The target was a CZB domain-containing protein from Campylobacter, possibly a single domain of it. Its site was a mostly helical surface, with hydrophobic side chains bordered by polar and charged ones.

Target sequence: MSEFTRKFAALTEQSHNIQKSSTFIANSIFFNLVKLDHIAFKVNGYNRVFNRTGETLADHTSCRMGKWYTGKGKETFGKLPEFAKLEAPHKAVHDKINSAISLAKKCDDFECQNNKPQIIESLIAAEAASLQLFDTFKELSCNAKRNLEALLEKEGQSN

Starting design, a 64-residue minibinder with three helices: SRLEAIARIQLLAIEYLLDNGRFNFKKLTDEELRRAFDAAGARGDFSPEDVEEAFQSAKRALEQ

The two are predicted to dock like this:
């Protein structure tokens, strides 16, 4: 009967919309977790600059975001242009913090005079890269949301 | 967030210490370290509570 078919199609459509909304919320929670991870990464790096132990922190491929980027992140977002834009600032946060740690380790009071501009430049670059990384995640999240909204609009038109 | 404030205070304190010719942070007195963190807090307009926590975090790192 025609009414049953319309109701079933509407319920199927609602189920798809709920699934997409739940996926967006889960991705938003993950993006916030990655932001906190990289703020904590910077604090750990500053502590290593302070104590001059000189052991570098993980590179960008082995952190939680790095594993996501080559795995589920690529599967979910790999076709969005903002996804590729994550790599450079993400790598730069890790590389610049680790450069500052390495420069501080090698530095006694006389050699640190020569390394001072490079340590400062590395820390400033890490901060700029961190802000760019977080802005790029916002762009990715916005683009993913627009795709979900376009799907909801298209379903309303075709039915 | 509090963690974000701590990170920014520590960065500003490092800049202060390097600008003042202090490179071997292990040789700092507590007074020198406090001065750097107080200056960082004032420069960035951070709460005294966040400045104190950032200072204590740096002290713990220096004691390792």
């Amino acid at each position: 009967m025609s009414e049953f078919t319309r109701k079933f199609a509407a319920l199927t459509e609602q189920s798809h919309n709920i699934q997409k909304s739940s996926t967006f919320i889960a991705n938003s929670i993950f993006f916030n977790l990655v932001k906190l991870d990289h703020i904590a990464f910077k604090v750990n790096g500053y502590n290593r600059v302070f104590n001059r132990t000189g052991e570098t922190l993980a590179d960008h491929t082995s952190c939680r975001m790095g594993k996501w980027y080559t795995g589920k992140g690529k599967e979910t977002f790999g076709k969005l242009p903002e996804f590729a834009k994550l790599e450079a600032p993400h790598k730069a946060v890790h590389d610049k913090i680790n450069s500052a740690i390495s420069l501080a380790k090698k530095c006694d009071d006389f050699e640190c005079q020569n390394n001072k501009p490079q340590i400062i430049e590395s820390l400033i670059a890490a901060e700029a890269a961190s802000l760019q990384l977080f802005d790029t995640f916002k762009e990715l999240s916005c683009n993913a949301k627009r795709n979900l909204e376009a799907l909801l609009e298209k379903e309303g038109q075709s039915n | 967030s509090r963690l974000e404030a701590i990170a920014r205070i520590q960065l500003l304190a490092i800049e202060y210490l390097l600008d003042n010719g202090r490179f071997n942070f292990k040789k700092l007195t507590d007074e020198e370290l406090r001065r750097a963190f107080d200056a960082a807090g004032a420069r960035g307009d951070f709460s005294p509570e966040d400045v104190e926590e950032a200072f204590q975090s740096a002290k713990r790192a220096l004691e390792q």

All structures and outcomes here were computed, and none was confirmed by experiment. Each variant was compared with the incumbent, the best design up to that point.

## Variant 1

Binder Ala7 to Ile was paired with Phe23 to Leu. Ala7, in helix 1, grazed target Ile39, Val43 and Tyr46, while the loop residue Phe23 lay against target Asp109, Cys112, Gln113 and Lys116. The variant ranked far worse. No reliable pose emerged, so crowding at position 7 and lost aromatic surface at 23 both remained possible causes.

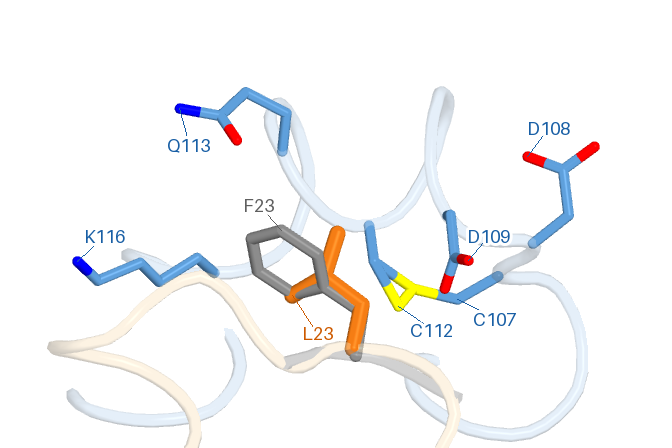
Phe23 to Leu, overlaid on the earlier pose, with the old side chain gray, the new one orange and target residues, including Cys112 and Lys116, blue. Dashes in these pictures mark polar contacts in a single prediction; the discussion ignores those that don't recur across predictions.

## Variant 2

The substitutions were Leu3 to Phe and Phe25 to Met. In helix 1, Leu3 met target Ile39 and Ala40; in the loop, Phe25 met target Val49 and Phe50. The pair ranked worse. Its placement was uncertain, leaving no contacts to explain why.

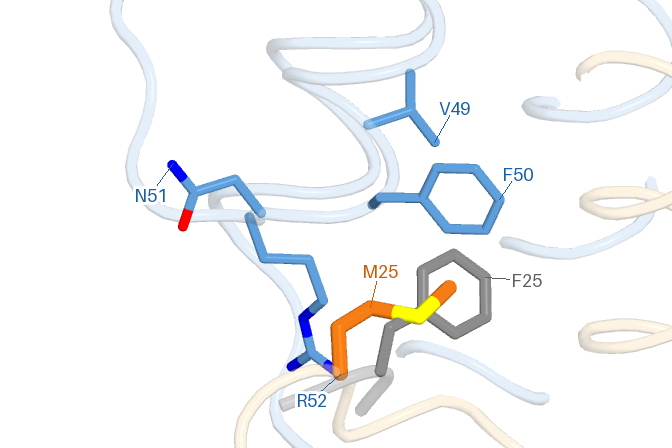
Phe25 to Met near target Val49 and Phe50.

## Variant 3

Leu3, beside target Ile39 and Ala40, became Met, and Ala61, in helix 3 against target Asn47, became Leu. This ranked worse, without a dependable pose. Methionine's flexibility or leucine's bulk may have disturbed the fit.

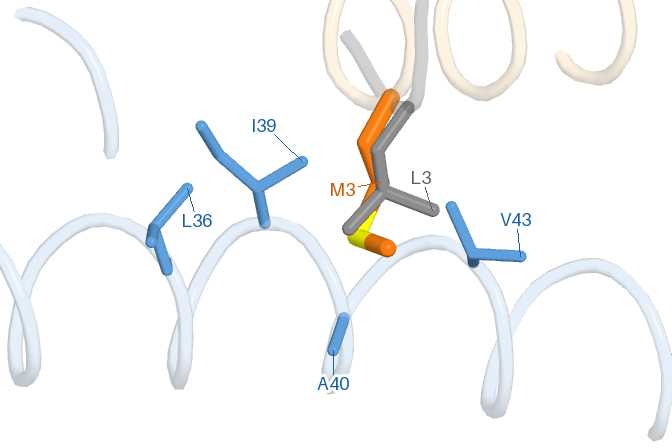
Leu3 to Met near target Ile39 and Ala40.

## Variant 4

Ala7 to Leu came with Ile14 to Leu, both in helix 1. Ala7 had only brushed the target, whereas Ile14 rested on target Tyr46, Val49 and Phe50. The result ranked worse. The model could not place it confidently, and neither substitution could be singled out.

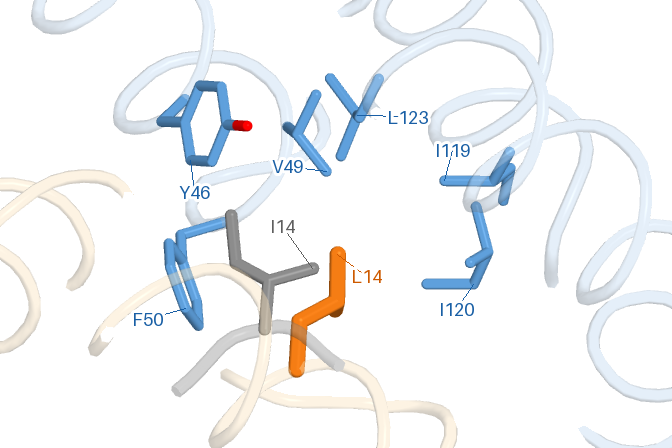
Ile14 to Leu near target Tyr46, Val49 and Phe50.

## Variant 5

The loop received Phe23 to Ile and Phe25 to Tyr. Phe23 had touched target Asp109, Cys112, Gln113 and Lys116, and Phe25 target Val49 and Phe50. Together they ranked far worse. With no trustworthy pose, the cause stayed open, and the starting design remained the incumbent.

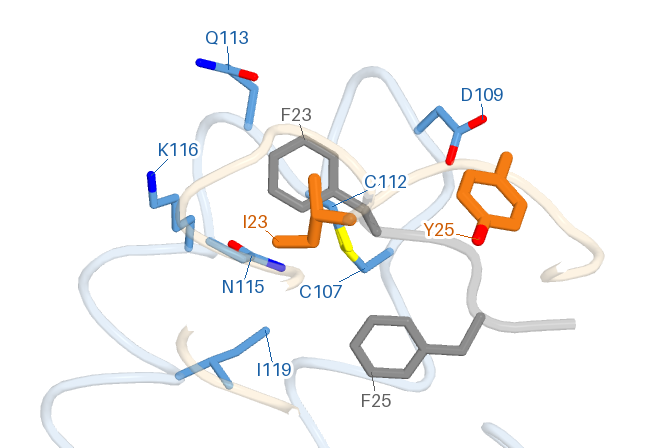
Phe23 to Ile and Phe25 to Tyr, overlaid on the earlier pose, near target Cys112 and Lys116.

## Variant 6

Helix 1 received Leu11 to Phe and Glu15 to Lys. Leu11 had packed against target Tyr46 and Leu123, and Glu15 had skimmed target Ile124. The variant ranked better and became the incumbent.

Phe11 kept leucine's partners and reached target Ile124 and Glu127, while Lys15 grazed target Ile120. Binder Arg8 gained a salt bridge to target Glu127 and binder Ile14 reached target Leu123, though binder Asp19 lost its bridge to target Lys116. The broader ring plausibly filled this hydrophobic patch more fully, but Lys15 may have contributed.

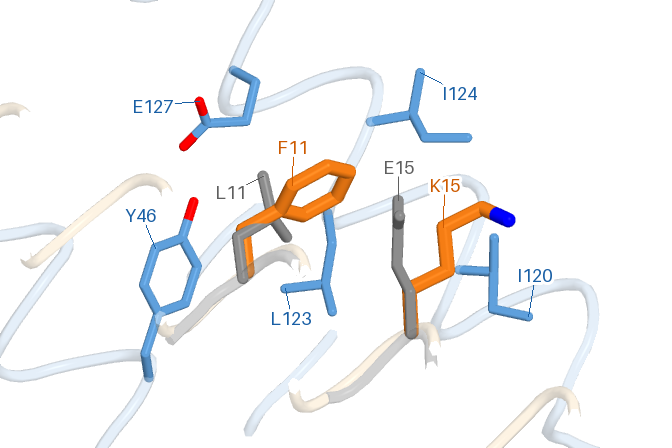
Leu11 to Phe and Glu15 to Lys near target Tyr46, Ile120, Leu123 and Ile124.

## Variant 7

Ile6 to Tyr accompanied Phe11 to Ile. Ile6 had lightly touched target Val43, and Phe11 had covered target Tyr46, Leu123, Ile124 and Glu127. This combination ranked far worse and had no reliable pose. A shorter, branched side chain may have covered the patch poorly, though Tyr6 could also have interfered.

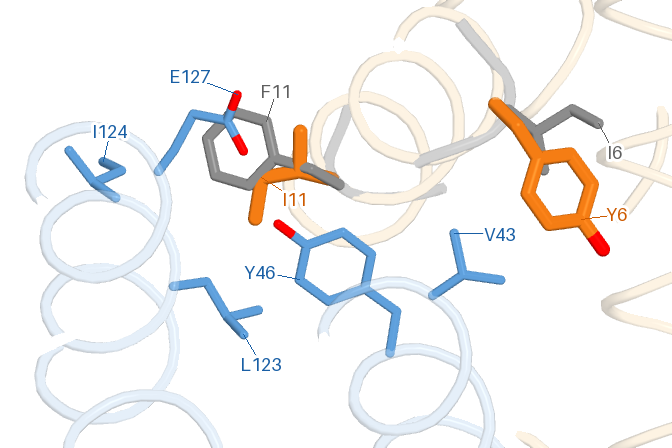
Phe11 to Ile and Ile6 to Tyr near target Val43, Tyr46 and Leu123.

## Variant 8

Ile14 to Leu returned, now with Ser57 to Asn. Ile14 sat against target Tyr46, Val49, Phe50 and Leu123, and Ser57, in helix 3, hydrogen-bonded to target Asn47. The pair ranked better, and both were carried forward.

Each new residue kept its predecessor's partners, so the contacts did not explain the gain. Leucine's greater helix preference or a better hydrogen-bond geometry might have helped. Leu14 had fared differently in variant 4, alongside Leu7 and in another background.

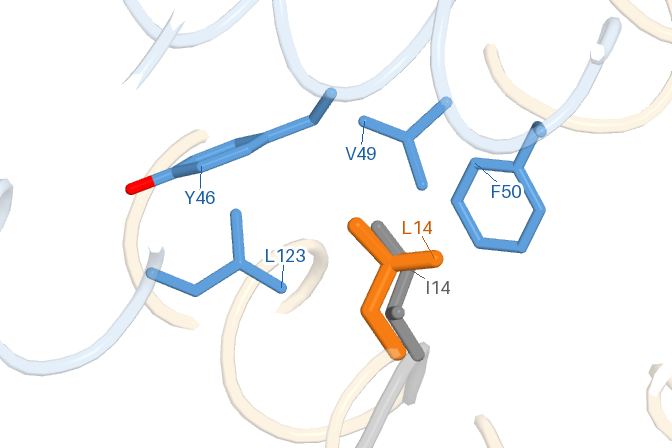
Ile14 to Leu near target Tyr46, Val49, Phe50 and Leu123.

## Variant 9

Leu18 to Phe was combined with Phe25 to Glu. Leu18, in helix 1, contacted target Lys116, Ile119 and Ile120, while Phe25 contacted target Val49 and Phe50. Ranking better, this variant took over as incumbent.

Phe18 kept the same partners, and Glu25 just reached target Arg52. Binder Phe23 now met target Val49 and Arg52, and binder Lys15 settled on target Ile120. Losses included binder Lys27's salt bridge to target Asp109 and binder Leu62's packing with target Phe50. The loop apparently rearranged, with Phe23 taking over part of Phe25's role, but neither substitution could be credited alone.

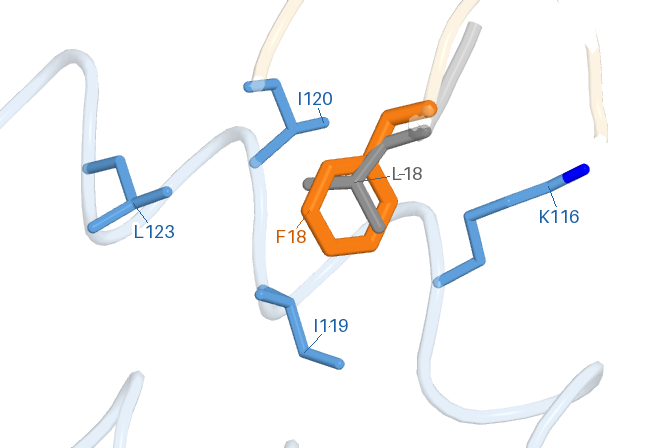
Leu18 to Phe near target Lys116, Ile119 and Ile120.

## Variant 10

Lys15 to Glu and Phe18 to Leu restored starting residues. Both Lys15 and Phe18 had touched target Ile120, and Phe18 also Lys116 and Ile119. The reversion ranked worse.

Leu18 retained the ring's partners, but Glu15 made no lasting contact. The binder's Arg8 and Leu14 also lost target Glu127 and Leu123, respectively, suggesting that helix 1 sat less snugly.

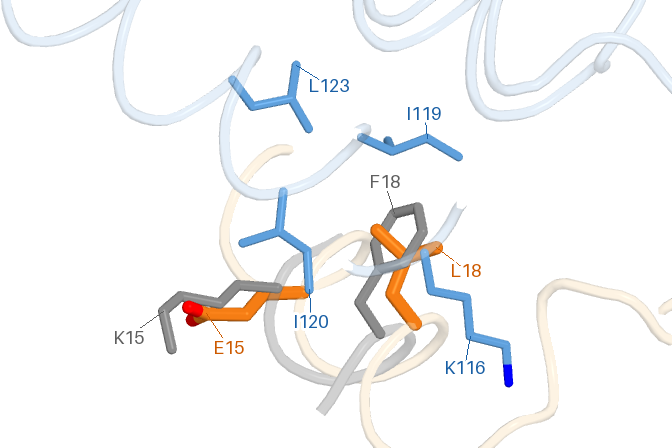
Phe18 to Leu and Lys15 to Glu near target Lys116, Ile119 and Ile120.

## Variant 11

Leucine replaced both Ile6, which grazed target Val43, and Phe11, which spanned target Tyr46, Leu123, Ile124 and Glu127. The design ranked far worse. Leu6 had no stable contact, Leu11 missed target Ile124, and binder Leu14 lost target Leu123, consistent with an underfilled patch.

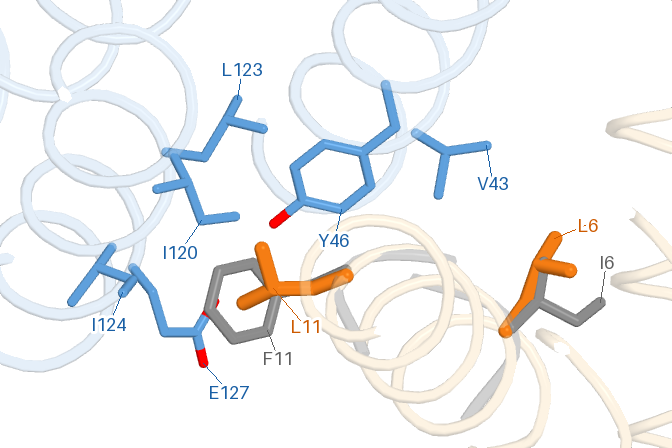
Phe11 to Leu and Ile6 to Leu near target Val43, Tyr46 and Ile124.

## Variant 12

Phe11 to Ala was joined by Phe23 to Pro. Phe11 occupied the target's Tyr46 and Leu123 patch; Phe23 touched target Val49, Arg52 and Ala104, with a backbone hydrogen bond to Arg52. This ranked far worse, and no confident placement was found. Removing both rings probably cost hydrophobic packing, and proline may have distorted the loop.

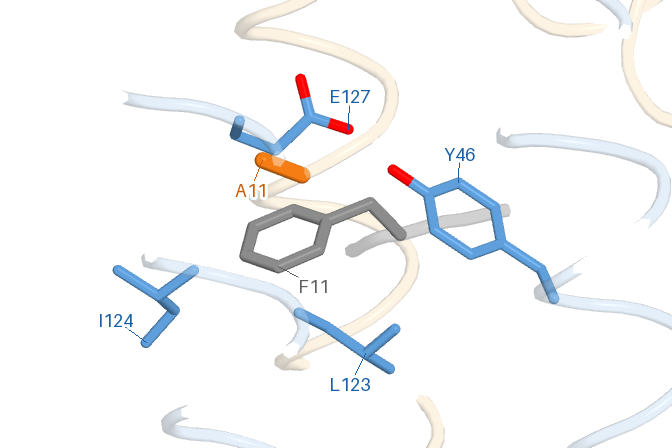
Phe11 to Ala near target Tyr46, Leu123 and Ile124.

## Variant 13

Phe23, against target Val49, Arg52 and Ala104, became Leu. Leu62, in helix 3 at the edge of target Phe50 and Asn51, became Phe. The exchange ranked worse.

Leu23 touched only target Ile119, which binder Phe18 lost while gaining target Pro117. Phe62 met target Asn51, and binder Ile6 closed on target Val43. These gains seemingly did not offset the loop's lost contacts.

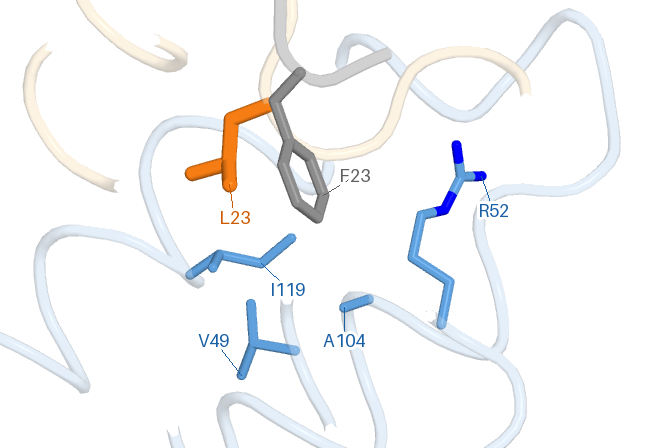
Phe23 to Leu near target Val49, Arg52, Ala104 and Ile119.

## Variant 14

Lys15 to Leu came with Asn57 to Ile. Lys15 had rested on target Ile120, and Asn57 had hydrogen-bonded to target Asn47. The variant ranked far worse.

Leu15 still met Ile120, but Ile57 only brushed target Val43 and Asn47, and binder Leu33 lost target Phe50. Isoleucine's side chain cannot hydrogen-bond, a likely cost, though losing the charge at position 15 may also have mattered.

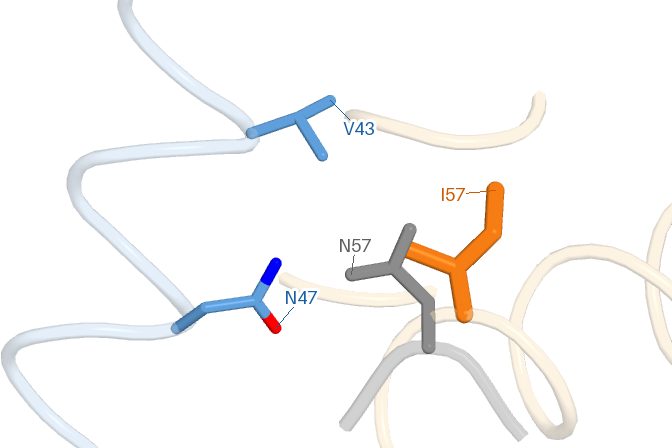
Asn57 to Ile near target Val43 and Asn47.

## Variant 15

The sole substitution was Lys59 to Arg, at a helix 3 position with no persistent target contact. It ranked better and entered the incumbent. Arg59 also stayed clear of the target, although binder Phe23 gained a backbone hydrogen bond to target Lys116. Any benefit was presumably indirect.

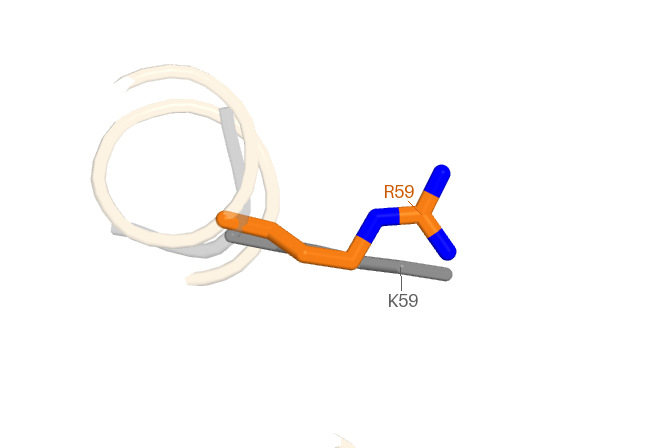
Lys59 to Arg, with no target residue near enough to draw.

## Variant 16

Phe11 to Trp and Asn57 to Gln enlarged the residues facing the target's Tyr46 and Leu123 patch and Asn47, respectively. The pair ranked far worse.

Trp11 kept phenylalanine's partners, but Gln57 lost the hydrogen bond. Binder Lys15 left target Ile120, while binder Leu62 regained target Phe50. Glutamine may have been too long, or tryptophan too bulky.

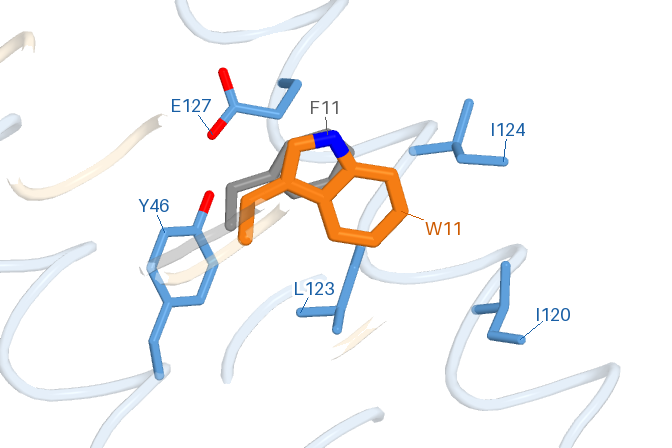
Phe11 to Trp near target Tyr46, Leu123 and Ile124.

## Variant 17

Phe11, against target Tyr46, Leu123, Ile124 and Glu127, was changed to Leu with nothing else altered. On its own, this ranked far worse.

Leu11 kept only Tyr46 and Leu123. Binder Leu14 lost target Leu123, and binder Phe23 lost target Val49 and its bond to target Lys116. The substitution isolated the importance of Phe11, whose ring appeared to support packing beyond its own patch.

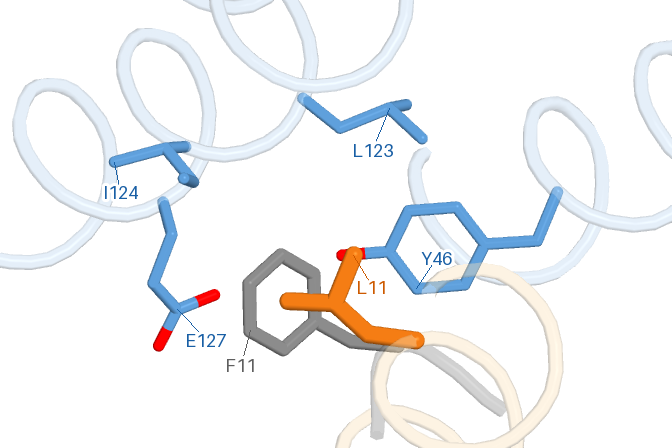
Phe11 to Leu near target Tyr46, Leu123, Ile124 and Glu127.

## Variant 18

Phe11 to Asn was paired with Lys26 to Met. Phe11 had filled the same patch, and the backbone of loop residue Lys26 had hydrogen-bonded to target Arg52. The outcome ranked far worse, with no credible pose. A small polar amide probably suited the hydrophobic surface poorly, while the effect of Met26 was unresolved.

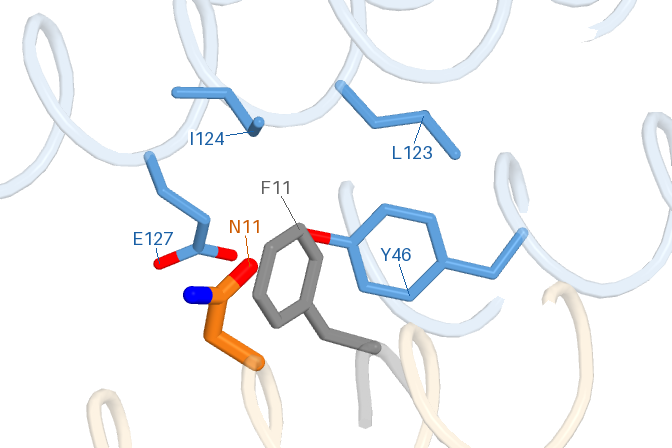
Phe11 to Asn near target Tyr46, Leu123 and Ile124.

## The resulting design

Variant 15 was the overall best, ranking far better than the start with a confidently predicted interface. It carried Phe11, Leu14, Lys15, Phe18, Glu25, Asn57 and Arg59.

Final sequence: SRLEAIARIQFLALKYLFDNGRFNEKKLTDEELRRAFDAAGARGDFSPEDVEEAFQNARRALEQ

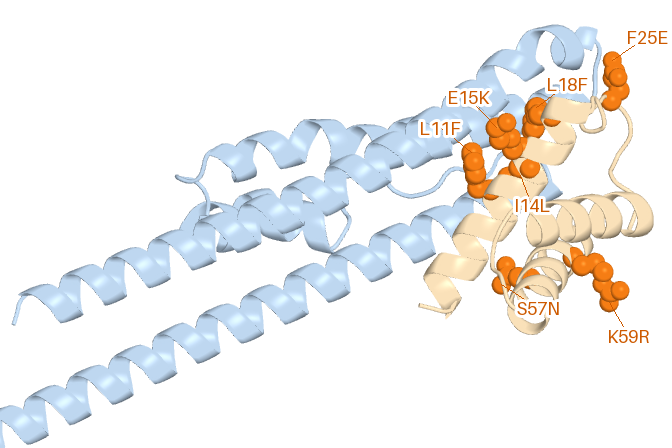
The final complex, with the target pale blue, the binder pale orange and side chains that differ from the start as orange spheres.

The predictions favored a hydrophobic face on helix 1, centered on Phe11 against target Tyr46, Leu123 and Ile124. Leu14 continued it toward target Val49 and Phe50, and Phe18 and Lys15 covered target Ile120, although these were tested only in pairs. Binder Leu3 covered target Ile39 and Ala40, and the binder's Leu17, Leu33, Phe37 and Ala58 surrounded target Phe50. In the loop, the preferred designs kept aromatic Phe23, ultimately against target Val49, Arg52 and Ala104.

Around this core, the predictions favored a short hydrogen-bonding side chain at position 57 for target Asn47, which binder Gln10 also bonded. The binder's Glu4 and Arg8 supplied complementary charges for target Lys35 and Glu127.

The clearest thing to avoid was shrinking Phe11. On weaker evidence from paired substitutions, the predictions also disfavored tryptophan at 11, larger residues at 7, replacing Leu3 or Phe23, and a nonpolar or longer side chain at 57.